Mutating a minibinder against an Eggerthellaceae response regulator

The target is a response regulator transcription factor from Eggerthellaceae.

Target sequence, possibly a single domain: SRDRRGERDLEARVCLAAARYKLSPREQEVLAIWATGHTGAYIEKQLFISKNTVKTHLNHIYAKTKTANREELLELLEALDEQS

Starting minibinder: EDFLEEYFRFEEKNRERLDELIEEFFGDDEEYWGLPYYLFLMAKAESDEEILEILREFLRRQGGSSEDVERKINDPNGRRRFIDMIRELFRNQ

This is the structural model for those sequences.
């Protein structure tokens, strides 16, 4: 279905970003959820981690990708798919 | 890479001070969760003007939802306090 193709495309983009920007496995998991638009609280529940741990993972993602917010992360993910 | 490793050590060592600065000037808005790296860049800046330049660029990248922060920084007392807190981050290294 369209939902499955969209999920596959996002997962592929996140995987590319993880390789390109050297994200840890946990950072990759956090990015995959964050890129869908969910809240930090949602990530806490899905991955069984604290708010501070989510903040640390996102902060590291932002530092490694040189992005400043979710919109920039989404633009980066879309650009990676176009270049590969 | 060495620069990112320096940032990670800085962030770990200064976590409480970063949280205090962020809470005071930015609040608890998850759209600012990328801010600590840019505070690190500000802490390494050599002048007050460079600190403010980095801050204004970060705010510009957030779009139009930075009015409260901009108001605090446009006030000379708020601006001084912000810069002082940034310099304290580096001094404790």
């Amino acid at each position: 279905s369209r939902d499955r193709r969209g999920e596959r495309d996002l997962e592929a983009r996140v995987c590319l970003a993880a390789a390109r920007y050297k994200l840890s496995p946990r950072e990759q998991e956090v990015l995959a959820i964050w890129a869908t638009g969910h809240t930090g609280a949602y990530i806490e529940k899905q991955l069984f981690i604290s708010k501070n741990t989510v903040k640390t993972h996102l902060n590291h993602i932002y530092a490694k990708t040189k992005t400043a917010n979710r919109e920039e992360l989404l633009e980066l993910l879309e650009a990676l798919d176009e270049q590969s | 890479e060495d620069f990112l490793e320096e940032y990670f050590r800085f962030e770990e060592k200064n976590r409480e001070r970063l949280d205090e600065l962020i809470e005071e000037f930015f609040g608890d808005d998850e759209e600012y969760w990328g801010l600590p790296y840019y505070l690190f860049l500000m802490a390494k800046a050599e002048s007050d003007e460079e600190i403010l330049e980095i801050l204004r660029e970060f705010l510009r990248r957030q779009g139009g939802s930075s009015e409260d922060v901009e108001r605090k920084i446009n006030d000379p007392n708020g601006r001084r306090r912000f810069i002082d807190m940034i310099r304290e981050l580096f001094r404790n290294q």

All structures and binding effects here are predicted by computation, not measured in a laboratory.

The first variant carries p.Phe3Glu and p.Glu11Leu in binder helix 1, which together seem to enhance predicted affinity. Glu11 only grazes target Thr56, Asn59 and His60, whereas Leu11 rests against Asn59, and the backbone of binder Trp33 gains a hydrogen bond to that same residue. Position 3 has no stable contact before or after, so leucine's packing is the likelier cause, though neither mutation is tested alone. This variant becomes the working design.

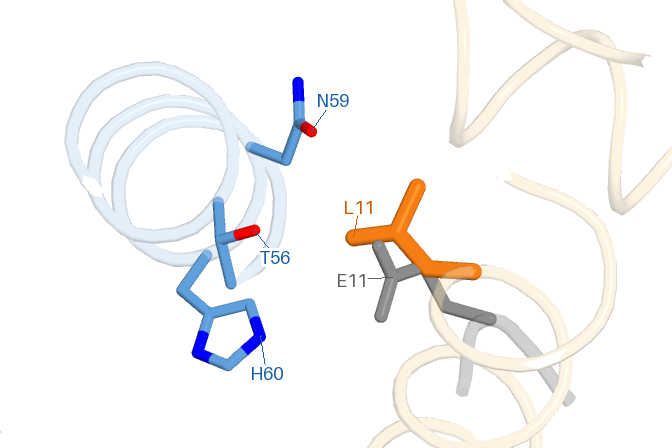
Binder p.Glu11Leu beside target Thr56, Asn59 and His60, with the old side chain gray, the new one orange and target residues blue. These views use one predicted model apiece and draw its polar contacts as dashes; the discussion ignores those that don't recur across predictions.

Following p.Tyr7Arg and p.Phe8Ile in helix 1, the target is expected to be bound far worse than by the working design. Ile8 keeps the contacts of Phe8 with target His60 and Lys64. Arg7 trades tyrosine's packing against target Ala63 for a hydrogen bond to its backbone, and brings a positive charge up against target Lys66. Repulsion there may account for the loss, but the two effects are not separated. Neither mutation is kept.

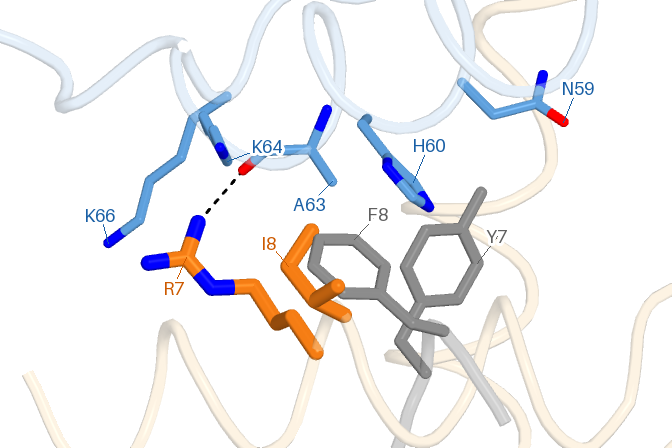
Binder p.Tyr7Arg and p.Phe8Ile with target Asn59, His60, Ala63, Lys64 and Lys66.

The p.Glu30Trp variant, changed in the loop before helix 2, is predicted to bind the target worse. Glu30 lies against target Trp34 and Thr39 and hydrogen bonds to the Gly40 backbone. Tryptophan spreads over target Trp34, Gly40, Lys51 and Lys55 without making that bond, and binder Arg15 loses its bond to target Thr56. Broader packing apparently cannot replace these polar contacts, and Glu30 stays.

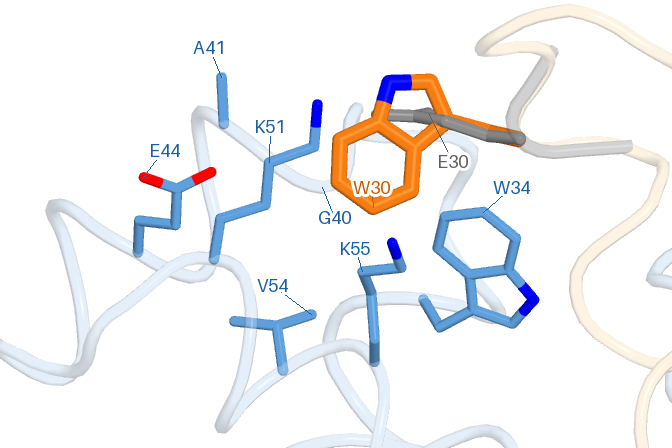
Binder p.Glu30Trp among target Trp34, Gly40, Ala41, Glu44, Lys51, Val54 and Lys55.

Predicted binding under p.Glu31Ile in the loop and p.Pro36Arg in helix 2 is severely impaired. In the working design, Glu31 skims target Ala68 and Asn69, and Pro36 sits against target Asn59. The variant cannot be placed reliably on the target, so its contacts are unknown. A long, positive arginine may fit poorly where compact proline sits, but this is conjecture. Both mutations are dropped.

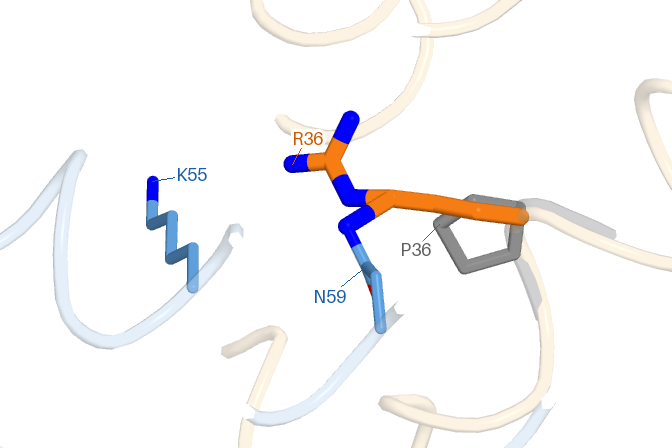
Binder p.Pro36Arg with target Lys55 and Asn59.

Together, p.Leu4Ala in helix 1 and p.Phe58Leu in helix 3 seem to diminish computed affinity sharply. Both shrink a hydrophobic side chain: Ala4 loses leucine's contact with target Ala63, and Leu58 hardly reaches target Ala68, where phenylalanine packs. Binder Arg61 also loses its contacts with target Ala68 and Asn69. Small target alanines probably need bulky partners to reach them, although either mutation could dominate. Neither is retained.

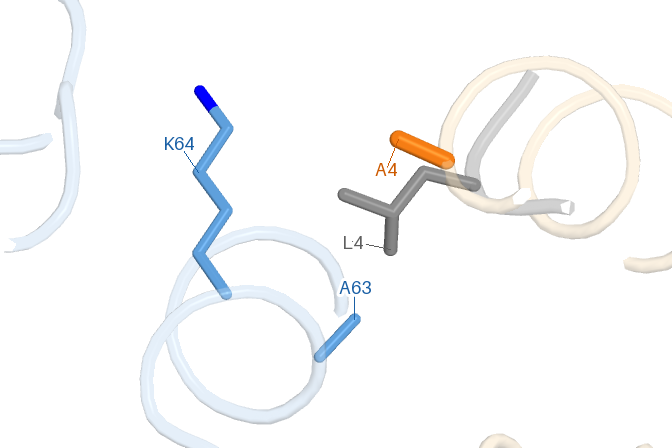
Binder p.Leu4Ala with target Ala63 and Lys64.

After p.Tyr7Leu in helix 1, the target is predicted to be held less well than by the working design. Tyrosine covers target Ala63, while leucine meets target His60 instead. Nearby, binder Leu4 moves from target Ala63 to Lys64, which binder Phe8 no longer contacts. The aromatic ring may seat this helix in a way that a shorter hydrophobic side chain cannot. Tyr7 stays.

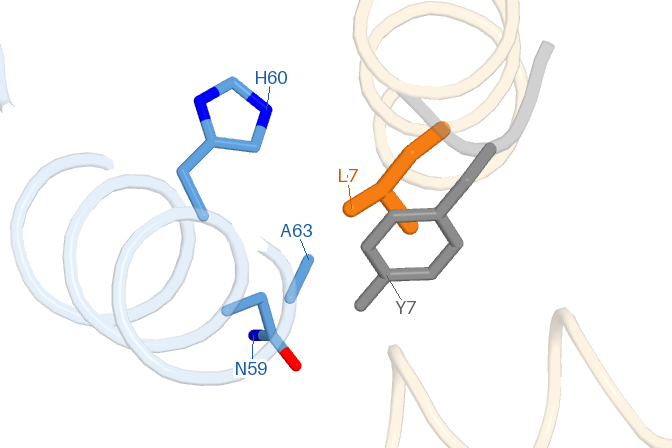
Binder p.Tyr7Leu with target Asn59, His60 and Ala63.

The variant with p.Leu11Gly in helix 1 and p.Glu31Met in the loop binds worse in the prediction. Glycine has no side chain to replace leucine's against target Asn59, and Met31, like Glu31, only brushes the target. Binder Arg15 loses its hydrogen bond to target Thr56, and binder Asp28 replaces Asp19 as the salt bridge partner of target Lys55. Lost packing and a more flexible helix are plausible causes, though glycine's share is not isolated. The pair is discarded.

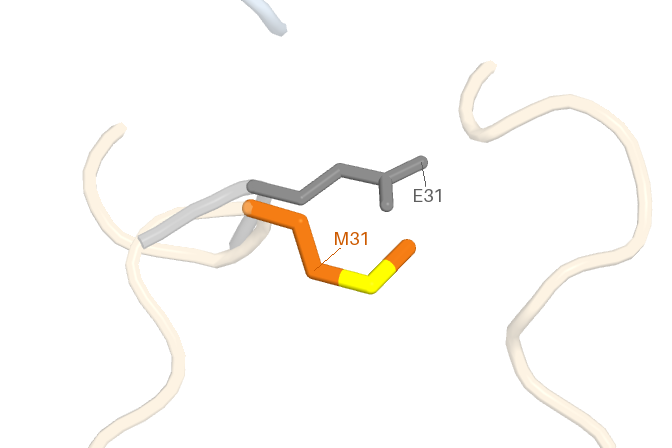
Binder p.Glu31Met, with no target residue near enough to draw.

Modelled binding under p.Leu11Phe and p.Glu31Asp, at the same helix and loop positions, is roughly preserved. Phe11 keeps leucine's contact with target Asn59 and extends to Thr56, while Asp31 remains at the fringe of target Ala68 and Asn69. Binder Tyr7 gains a hydrogen bond to target Asn59 as binder Trp33 loses one. Position 11 appears to accept either large hydrophobic residue, but the working design is unchanged.

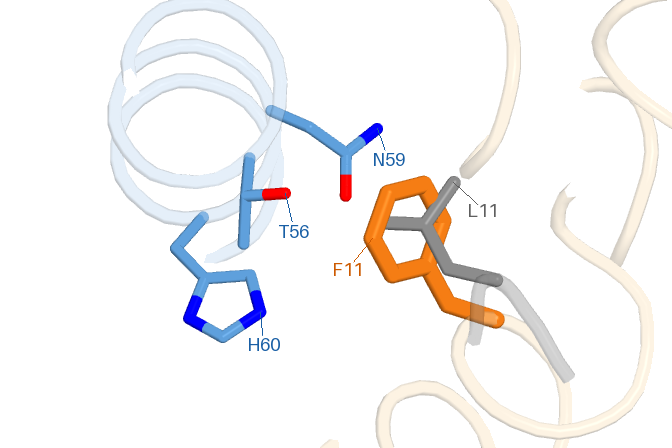
Binder p.Leu11Phe with target Thr56, Asn59 and His60.

The loop mutation p.Glu30His seems to lower predicted affinity. Histidine keeps none of glutamate's contacts with target Trp34, Thr39 and Gly40, and the binder shifts on the target. New salt bridges form, but helix 1 loses contacts with target Thr56, Asn59 and Ala63. As tryptophan also loses the bond to the Gly40 backbone, glutamate probably helps position the binder by accepting that hydrogen bond. Glu30 is retained.

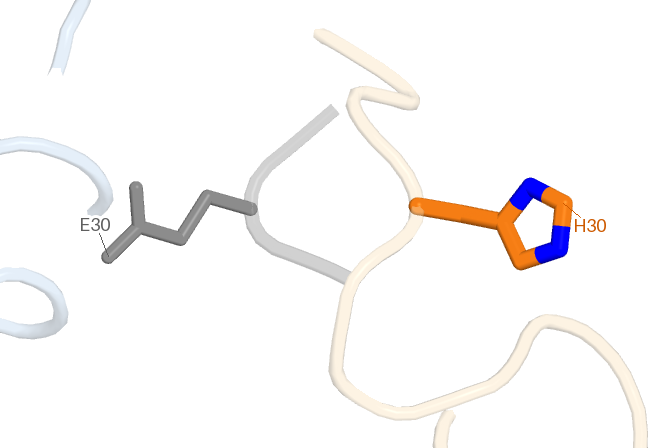
Binder p.Glu30His, with the old binder overlaid on the new pose and no target residue near enough to draw.

With p.Asp28Glu in the loop and p.Arg61Gln in helix 3, the target is expected to be bound much more weakly. Asp28 has only a marginal contact with target Lys51 in the working design. Arg61, by contrast, hydrogen bonds to the backbone of target Lys66, lies against Ala68, bonds through its own backbone to Asn69 and forms a salt bridge with Glu72. The variant yields no trustworthy complex. Losing arginine's charge and reach is the likelier explanation, and neither mutation is kept.

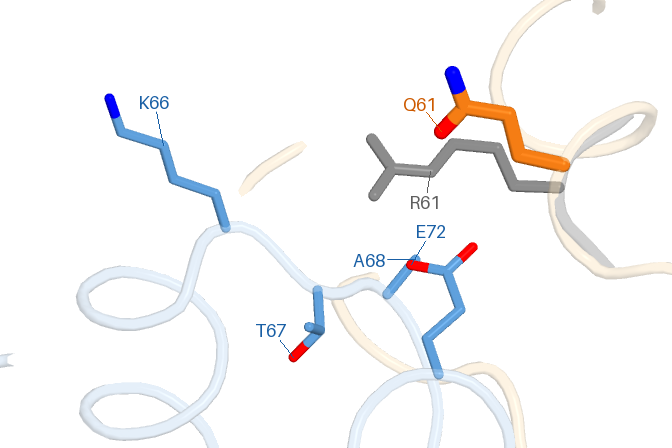
Binder p.Arg61Gln, overlaid on the earlier design's pose, with target Lys66, Thr67, Ala68 and Glu72.

The p.Arg15Ser variant, changed in helix 1, is computed to bind worse. Arginine hydrogen bonds to target Thr56, whereas serine makes no lasting contact, presumably because it is too short to span the gap. The backbone bond from binder Trp33 to target Asn59 also disappears. Arg15 stays.

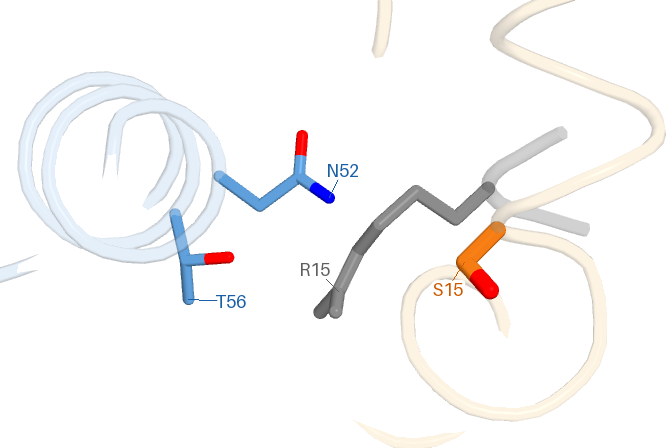
Binder p.Arg15Ser with target Asn52 and Thr56.

Predicted binding under p.Trp33Tyr in helix 2 is improved. Tryptophan rests against target Gly40, Lys55 and Leu58. Tyrosine gives up Gly40, keeps the other two and adds target Tyr62, while its backbone still bonds to target Asn59. The smaller ring may fit better among the lysine stem, the leucine and the target's own aromatic ring. The gain comes even though binder Arg15 now lies near the like charge of target Lys55. This variant becomes the working design.

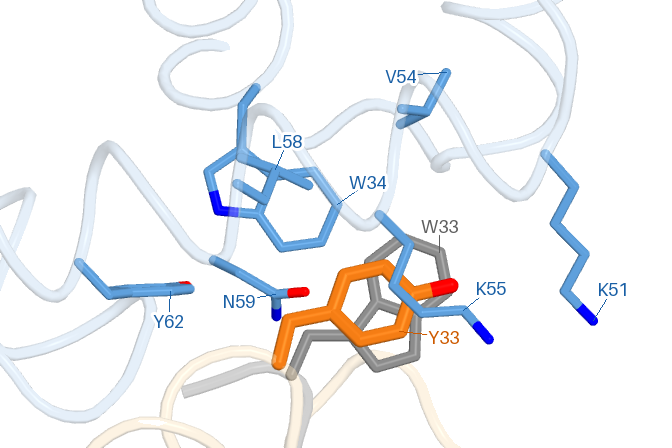
Binder p.Trp33Tyr among target Trp34, Lys51, Val54, Lys55, Leu58, Asn59 and Tyr62.

In helix 1, p.Leu4Tyr and p.Leu11His seem to reduce predicted affinity greatly. Tyr4 retains leucine's packing with target Ala63 and Lys64 and adds a hydrogen bond to the Ala63 backbone. His11 only grazes target Asn59, where leucine packs, and binder Arg15 and Tyr33 both lose their bonds to that residue. Disruption around Asn59 is a reasonable reading, though a cost from the bulkier Tyr4 cannot be excluded. Both mutations are dropped.

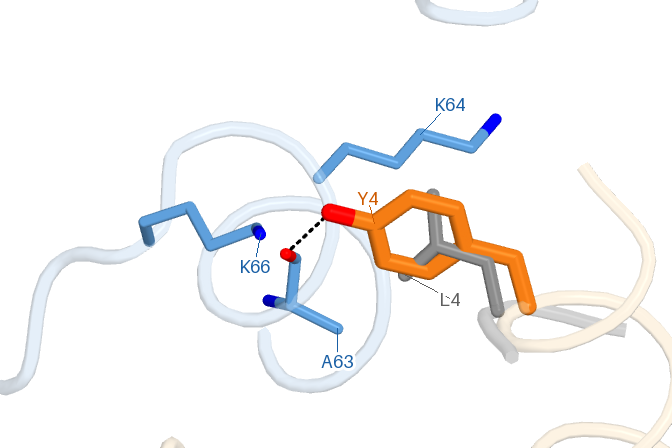
Binder p.Leu4Tyr with target Ala63, Lys64 and Lys66.

Following p.Phe8Thr in helix 1, the target is expected to be bound about as well as by the working design. Phenylalanine contacts target His60 and Lys64, while threonine keeps only His60 but hydrogen bonds to it. That bond, with new packing by binder Tyr7 and Tyr33, may offset the losses, which include binder Leu4 against target Ala63 and binder Leu11 against target Asn59. Phe8 is retained.

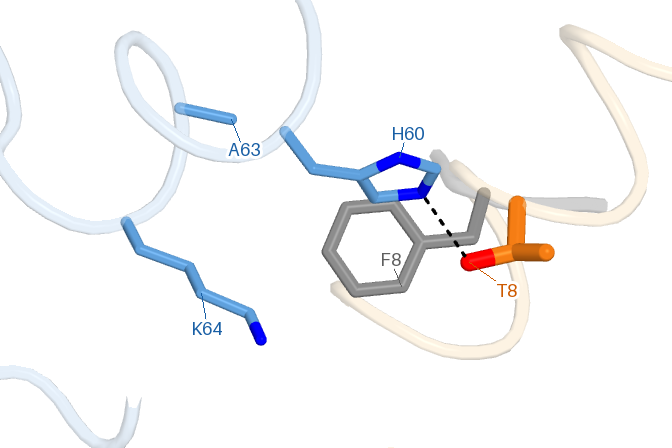
Binder p.Phe8Thr with target His60, Ala63 and Lys64.

The variant combining p.Arg15Pro in helix 1 with p.Gln62Leu in helix 3 is predicted to bind far worse. Proline loses arginine's hydrogen bonds to target Thr56 and Asn59, and leucine cannot make glutamine's bond to the backbone of target Ala68. Contacts also change at binder Tyr7, Phe8 and Leu11, suggesting that proline disturbs the helix. This variant cannot apportion the loss, and it is set aside.

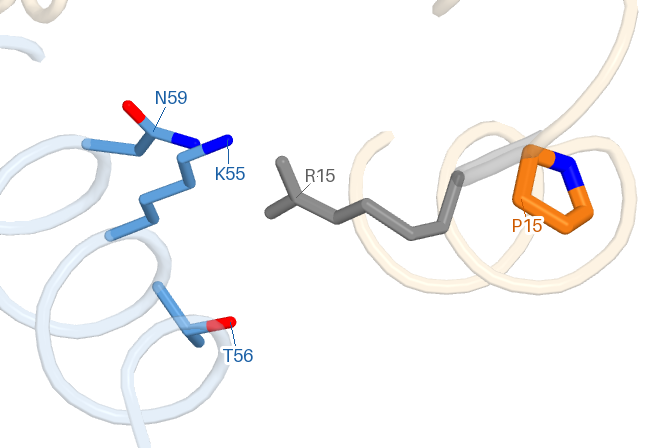
Binder p.Arg15Pro from the paired variant, with target Lys55, Thr56 and Asn59.

Computed binding under p.Arg61Tyr in helix 3 is heavily impaired. Arginine engages the target loop at Lys66, Ala68 and Asn69 and pairs with target Glu72, but no reliable arrangement emerges with tyrosine. This single mutation isolates the importance of position 61. Neither tyrosine nor the earlier glutamine can form the salt bridge, which suggests a need for a long, positive side chain. Arg61 stays.

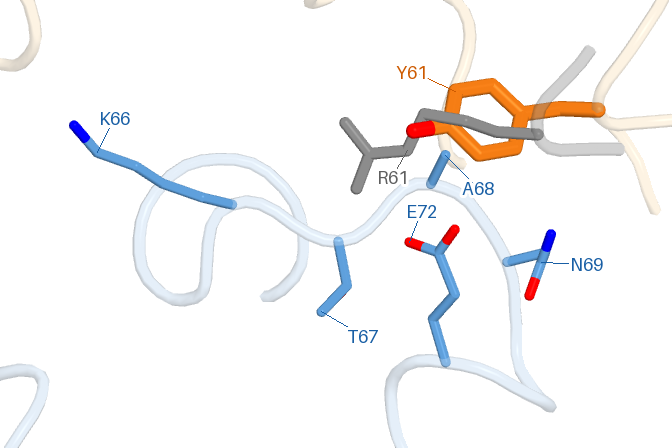
Binder p.Arg61Tyr with target Lys66, Thr67, Ala68, Asn69 and Glu72.

On its own, p.Arg15Pro seems to diminish modelled affinity steeply. The bonds to target Thr56 and Asn59 vanish again, and binder Tyr7, Phe8 and Leu11 lose target Ala63, Lys64 and Asn59, respectively. Proline therefore suffices for a large loss without p.Gln62Leu. It probably costs more than serine because it also lacks the backbone amide hydrogen that a helix relies on. The mutation is not kept.

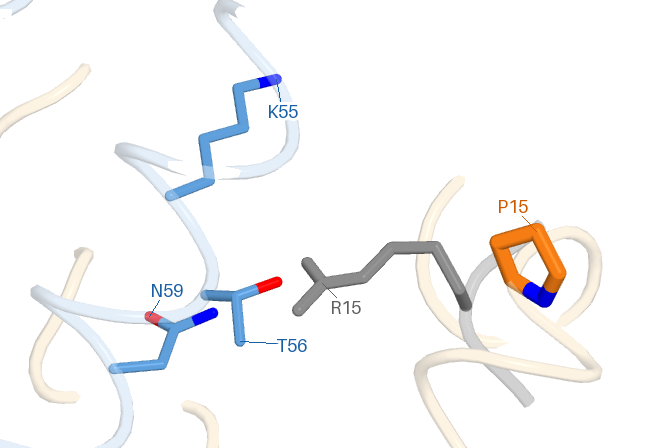
Binder p.Arg15Pro alone, with target Lys55, Thr56 and Asn59.

After p.Tyr33Asp in helix 2, the target is predicted to be bound far more weakly. Tyrosine lies against target Lys55, Leu58 and Tyr62, while the aspartate variant has no dependable placement to inspect. A short carboxylate is presumably ill suited to a largely nonpolar surface that both tryptophan and tyrosine can cover. Tyr33 stays.

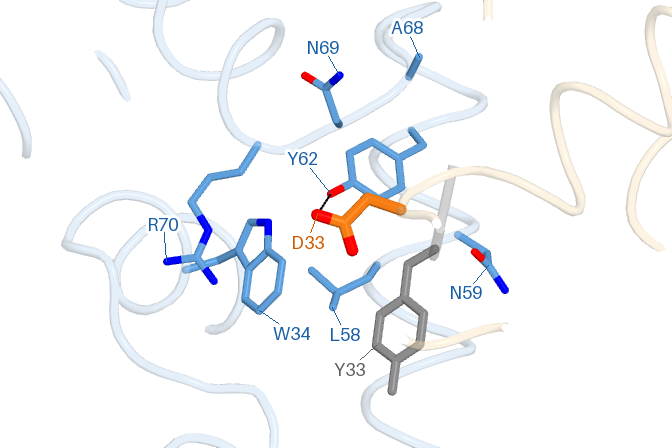
Binder p.Tyr33Asp with target Trp34, Leu58, Asn59, Tyr62, Ala68, Asn69 and Arg70.

The p.Gly34Ala variant, changed in helix 2, is expected to bind about the same. The added methyl group meets target Tyr62 and Ala68, which glycine scarcely reaches. However, binder Asp28 loses its salt bridge with target Lys51, and binder Glu30 and Phe58 lose their packing with target Trp34 and Ala68, respectively. Gains and losses appear to cancel, and Gly34 is retained.

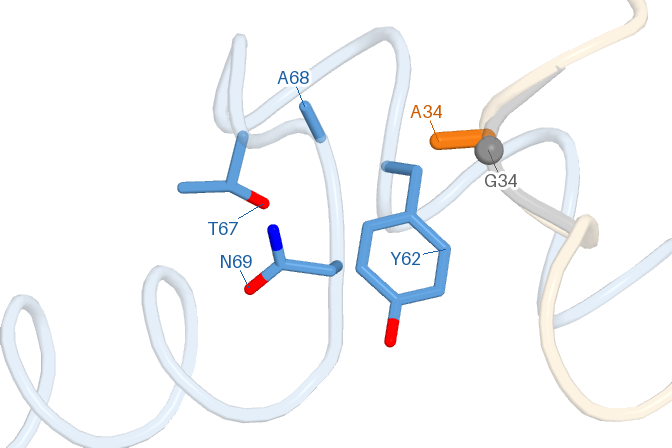
Binder p.Gly34Ala with target Tyr62, Thr67, Ala68 and Asn69.

The best design overall carries p.Phe3Glu, p.Glu11Leu and p.Trp33Tyr. It is predicted to bind better than the starting design, with a confidently modelled interface.

Final sequence: EDELEEYFRFLEKNRERLDELIEEFFGDDEEYYGLPYYLFLMAKAESDEEILEILREFLRRQGGSSEDVERKINDPNGRRRFIDMIRELFRNQ

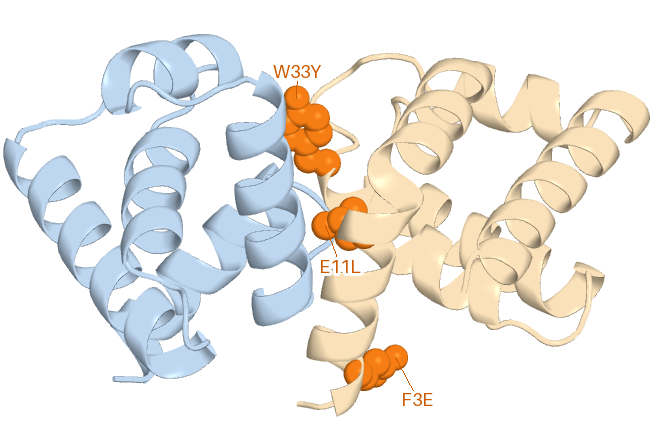
The whole final complex, with the target pale blue, the binder pale orange and side chains that differ from the start as orange spheres.

Against this target, the predictions favor a binder that covers the target helix from Lys55 to Lys64 with aromatic and hydrophobic side chains. Binder position 33 does best with an aromatic ring, tyrosine ahead of tryptophan, against target Lys55, Leu58 and Tyr62, and position 7 prefers tyrosine over target Ala63. On the weaker evidence of paired mutations, the binder also benefits from leucine or phenylalanine at 11 against target Asn59, leucine at 4 against target Ala63, and phenylalanine at 58 against Ala68 in the adjoining target loop.

Around that packing, the predictions favor long polar side chains as anchors: binder Arg61 for target Glu72 and the neighboring loop, binder Arg15 for target Thr56 and Asn59, and binder Glu30 for the backbone of target Gly40. They tolerate threonine at binder position 8 and alanine at 34. They disfavor proline or serine at 15, aspartate at 33, rings in place of Glu30, loss of the arginine at 61 and, less certainly, arginine at 7 or 36. Added contact alone does not raise predicted affinity when it comes at the expense of these anchors.